# An antibody interface on ribonuclease VapC

One arginine on the bacterial ribonuclease VapC meets both chains of our starting antibody Fv, forming salt bridges with the heavy chain (HC) and a hydrogen bond with the light chain (LC).

Target sequence: MFIDASALVAILCAETGYVTLADHLRSSGRPITSAFAIFETVMALSRKNGLSVEDGETEVRRFLVSAGIAIVAIADDESQAALAAHARFGKGRGHPAQLNMGDCFAYACARTHDVPLLFVGDDFPRTDIRLATV

Starting Fv: VH: QVQLVQSGAEVKKPGASVKVSCKAFGYTGEFLLMHWVRQAPGQGLEWVGWIRLYIGRTNYAQKFQGRVTMTRDTSISTAYMELSRLRSDDTAVYYCARHEDIDLENLIWGQGTMVTVSS VL: DIQMTQSPSSVSASVGDRVTIACRASESIYIDLNWYQQRPGKAPQLLIYAGSRLASGVPSRFSGSGSGTDFTLTINSLQPEDFATYYCQQLYDVPNTFGGGTKLEIK

That arginine is R26. Binder residues carry HC or LC, and unprefixed residues belong to VapC. Numbering runs sequentially along each chain. All structures and binding effects here are computed estimates that await experimental confirmation. Each round compares one substitution with the reference, the best design so far.

## CDR-L1 and CDR-H2

Round 1 tests LC D32Y. The aspartate lies against V19 and hydrogen-bonds to both the backbone and side chain of T20. By the model's reckoning, the variant binds far more weakly than the reference. No reliable pose emerges, but a bulky ring probably cannot reproduce the carboxylate's hydrogen bonds.

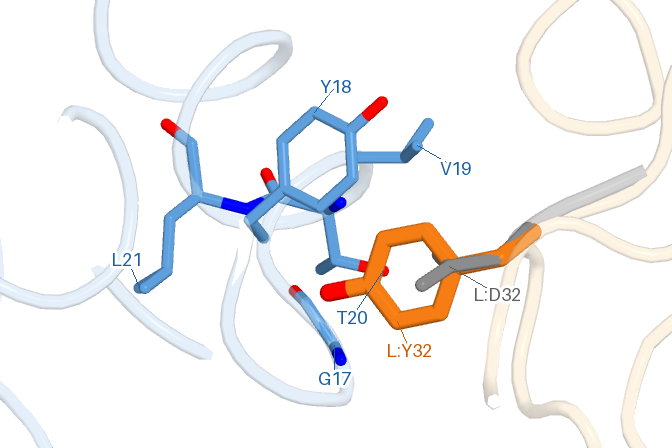
LC D32Y laid onto the earlier pose, with the old side chain gray, the new one orange and target residues G17 to L21 blue. Here and below, any dashes link polar atoms that lie close in one sampled model; the text counts only contacts that most of the models share.

Round 2, HC Y54K, replaces a ring resting on E59 and R62. In silico, affinity declines. The variant's placement is uncertain, though one possibility is that lysine's positive charge sits poorly near R62.

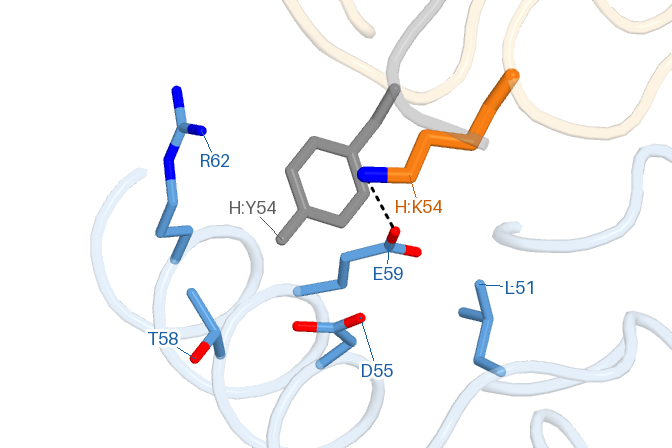
HC Y54K with L51, E59 and R62.

Round 3 tests HC R52L. The arginine touches C13, hydrogen-bonds to the L12 backbone and forms a salt bridge with E59. The substitution appears to boost predicted binding greatly, and the variant becomes the reference. Leucine keeps only the C13 contact, but HC Y54 now bonds to the L12 backbone, HC F31 reaches L12 and HC I102 reaches A22. A compact nonpolar residue may let its neighbors settle, outweighing the lost salt bridge.

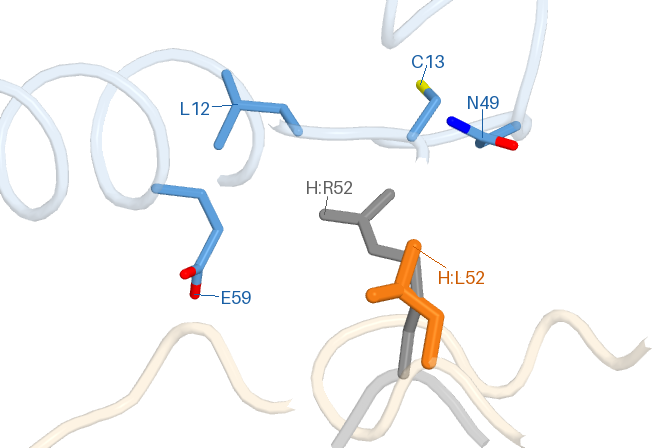
HC R52L with L12, C13, N49 and E59.

## The A14 to G17 loop and its flanking helices

In round 4, LC Y92Q replaces a tyrosine that covers T16 and G17 and shares a backbone hydrogen bond with G17. Introducing glutamine decreases predicted affinity. The backbone bond and T16 contact survive, but packing against G17 goes, suggesting that a flat ring suits the surface a glycine leaves open.

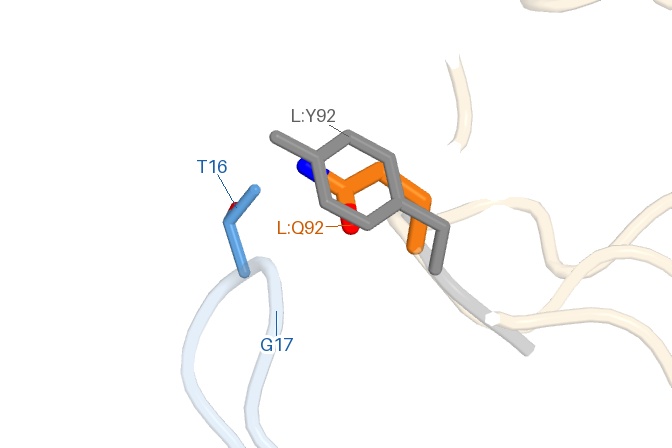
LC Y92Q with T16 and G17.

Round 5, HC L33D, changes a leucine nestled against A14 and Y18. Against the reference, the variant loses heavily on modelled affinity. It has no dependable pose, but burying a charge against these largely nonpolar residues would likely be costly.

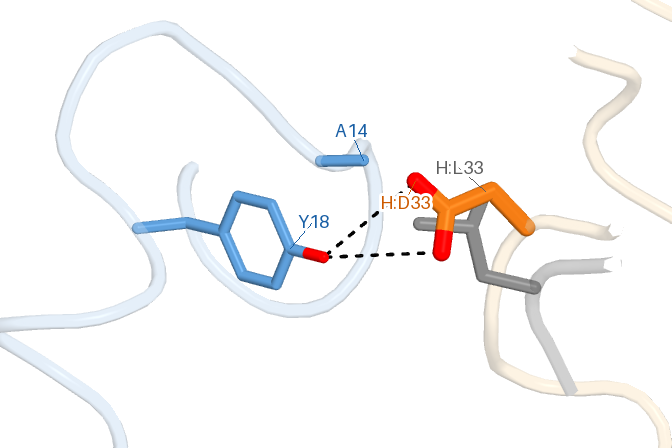
HC L33D with A14 and Y18.

Round 6 tests LC R53Y. The arginine lies along D23, forms a salt bridge with it and hydrogen-bonds to S27. The model rates the variant a weaker binder. Tyrosine touches and hydrogen-bonds to D23, but the charge pairing and S27 bond vanish, as do contacts from HC F31, LC A50 and LC L91. A neutral hydrogen bond seems a poor exchange here.

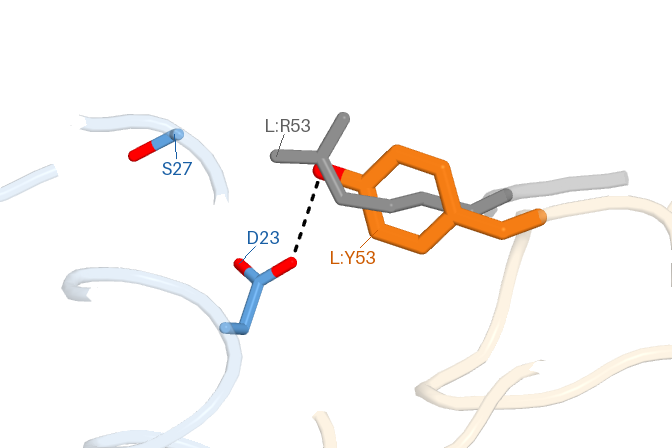
LC R53Y with D23 and S27.

Round 7, HC L52I, swaps the leucine on C13 for its isomer. Computed affinity is on par with the reference, which keeps leucine. Isoleucine also touches C13, while contacts elsewhere are both gained and lost. Either branching pattern apparently fits.

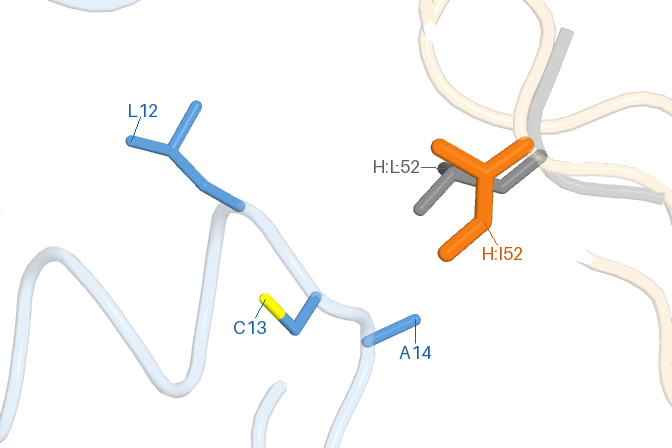
HC L52I with L12, C13 and A14.

Round 8, HC L33W, returns to the leucine against A14 and Y18. The substitution appears to compromise predicted binding. Tryptophan reaches both residues, but LC L91 loses V19. The larger ring may crowd the site, so size probably matters alongside hydrophobicity.

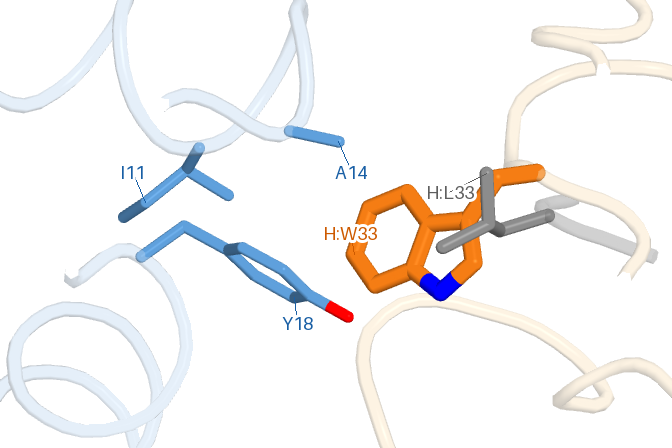
HC L33W with I11, A14 and Y18.

In round 9, HC W50I replaces a tryptophan that also rests on A14. Introducing isoleucine sharply decreases modelled affinity. The complex cannot be placed with confidence, but the smaller side chain plausibly leaves a gap where the broad ring lay.

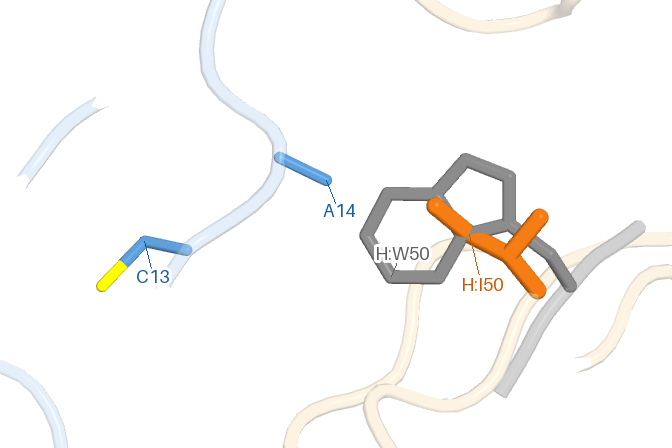
HC W50I with C13 and A14.

## Around L12 and along the light-chain contacts

Round 10, HC F31N, removes a ring touching L12. The variant roughly ties on predicted affinity and is not carried forward. Asparagine makes no lasting target contact, and HC E30 comes near the like-charged E59. The ring's contact seems to contribute little in this reference.

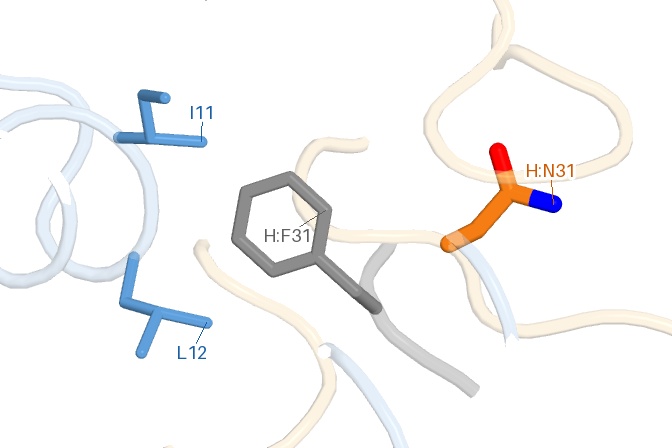
HC F31N with I11 and L12.

Round 11, LC Y92N, revisits the tyrosine over T16 and G17. By the model's estimate, this is a weaker binder. Only the backbone bond to G17 remains at this position, and several contacts elsewhere go, although HC D103 gains packing on R26. Both amide variants suggest that the backbone bond cannot make up for the ring.

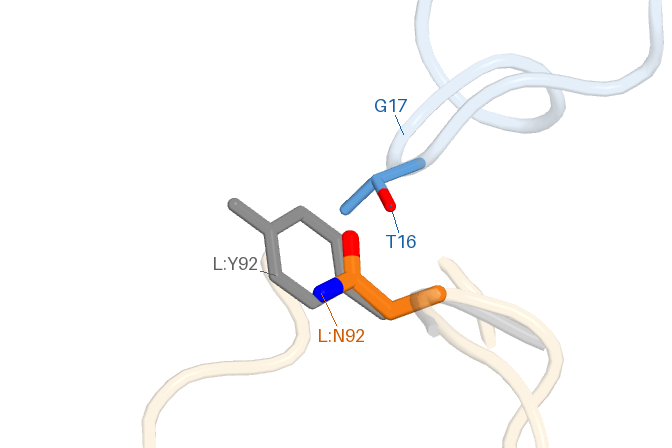
LC Y92N with T16 and G17.

Round 12 tests HC L52H at the leucine contacting C13. In silico, affinity falls below the reference. Histidine keeps that contact and bonds to the L12 backbone, while the HC F31, HC Y54 and HC I102 contacts gained in round 3 disappear. Like arginine, it may claim the L12 backbone at its neighbors' expense.

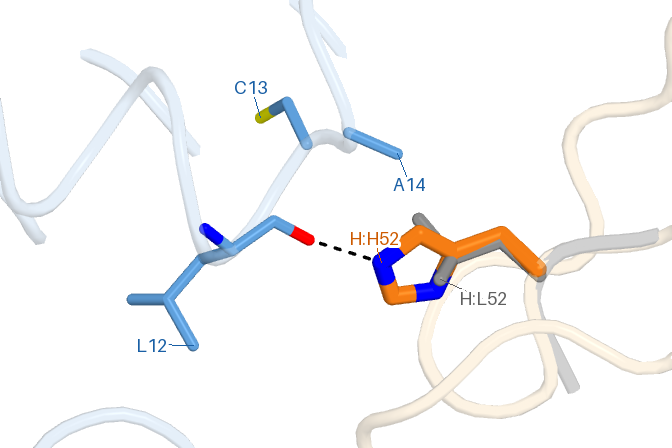
HC L52H with L12, C13 and A14.

Round 13, LC D32T, puts a small polar residue in place of the aspartate that holds V19 and T20. The substitution appears to compromise modelled binding severely. No trustworthy pose results. Since threonine and tyrosine both fare badly, the carboxylate itself is probably what matters.

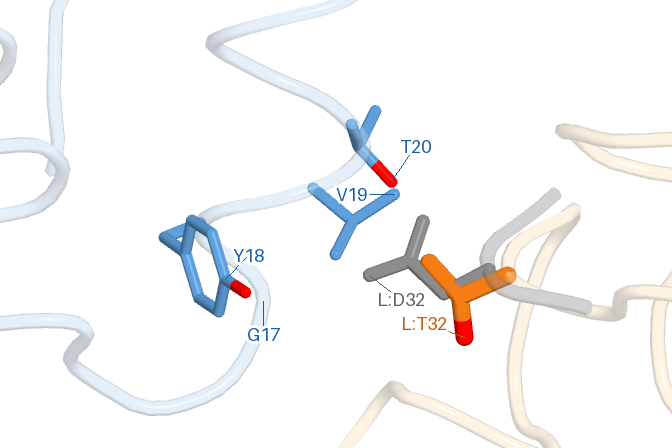
LC D32T with G17, Y18, V19 and T20.

In round 14, LC R53S shortens the side chain that engages D23 and S27. Introducing serine lowers predicted affinity. It only grazes D23, and LC L91 loses V19. Together with the tyrosine result, this points to a preference for a long, positive side chain.

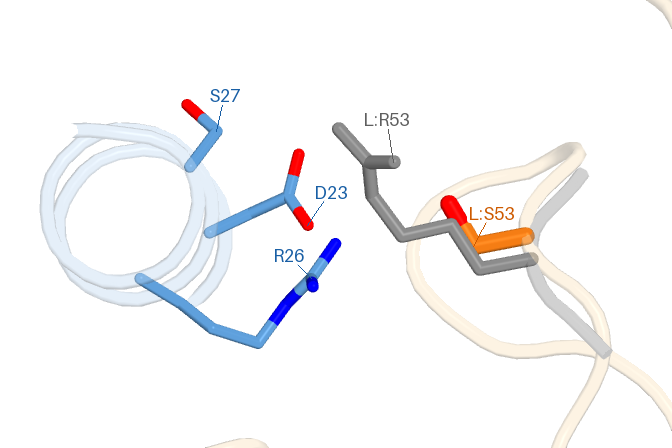
LC R53S with D23, R26 and S27.

## The CDR-H2, CDR-L1 and CDR-H3 surfaces

Round 15, HC Y54G, removes the tyrosine that now touches E59 and bonds to the L12 backbone. The variant about ties on computed affinity, so the reference stands. Glycine scarcely reaches E59, but HC E30 gains S66, HC L52 gains A14, and HC F31 moves from L12 to Y18. These adjustments may compensate. Lysine's penalty could therefore reflect its charge more than the missing ring, although it was tested in a different reference.

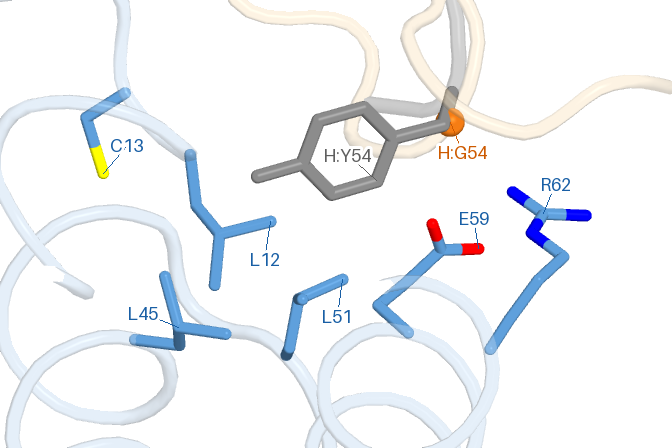
HC Y54G with L12, C13, E59 and R62.

Round 16, LC Y30L, replaces a tyrosine that only brushes T20. The model reckons the variant a stronger binder, and it becomes the reference. Leucine sits against T20, HC Y54 reaches L51 and HC D103 packs against R26, while HC I102 leaves A22. The shorter side chain probably fits this threonine more snugly.

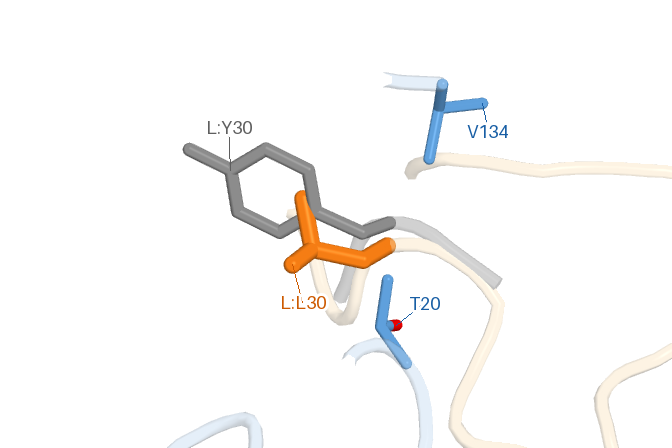
LC Y30L with T20 and V134.

Round 17, HC D101L, changes an aspartate in marginal contact with S66. In silico, affinity improves greatly, and the substitution is kept. Leucine lies against I11, L12 and Y18, HC H99 also meets Y18, and HC R57 gains C13. Covering this hydrophobic patch likely outweighs the contacts lost with L51 and F63 and the approach of LC R53 to the like-charged R26.

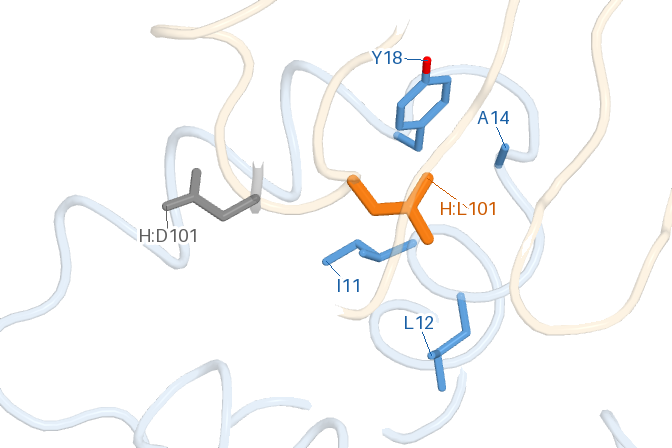
HC D101L with I11, L12, A14 and Y18, the old binder laid onto the new pose.

## The whole interface

The best design combines HC R52L/D101L with LC Y30L. It has a confidently modelled interface and is predicted to bind far better than the start.

Final Fv: VH: QVQLVQSGAEVKKPGASVKVSCKAFGYTGEFLLMHWVRQAPGQGLEWVGWILLYIGRTNYAQKFQGRVTMTRDTSISTAYMELSRLRSDDTAVYYCARHELIDLENLIWGQGTMVTVSS VL: DIQMTQSPSSVSASVGDRVTIACRASESILIDLNWYQQRPGKAPQLLIYAGSRLASGVPSRFSGSGSGTDFTLTINSLQPEDFATYYCQQLYDVPNTFGGGTKLEIK

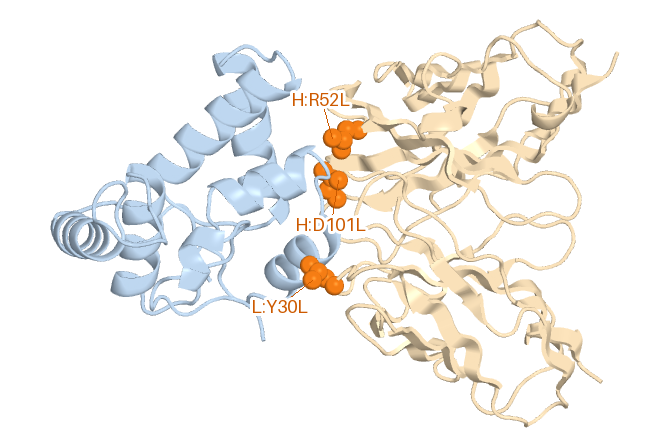
The final complex, with VapC pale blue, the binder pale orange and the side chains that differ from the start as orange spheres.

On the heavy chain, the predictions favor well-sized nonpolar side chains: leucine at HC 101 against I11, L12 and Y18, leucine or isoleucine at HC 52 against C13, and HC L33 and HC W50 around A14. On the light chain, they favor aspartate at LC 32 and leucine at LC 30 for T20, a tyrosine ring at LC 92 over T16 and G17, and arginine at LC 53 for D23.

They argue against charge or extra bulk at HC 33, shrinking HC 50 to isoleucine, arginine or histidine at HC 52, lysine at HC 54, and removing the charged groups at LC 32 and LC 53. The rings at HC 31 and HC 54 each appear dispensable in the reference tested, so a visible contact does not by itself show that a residue is needed.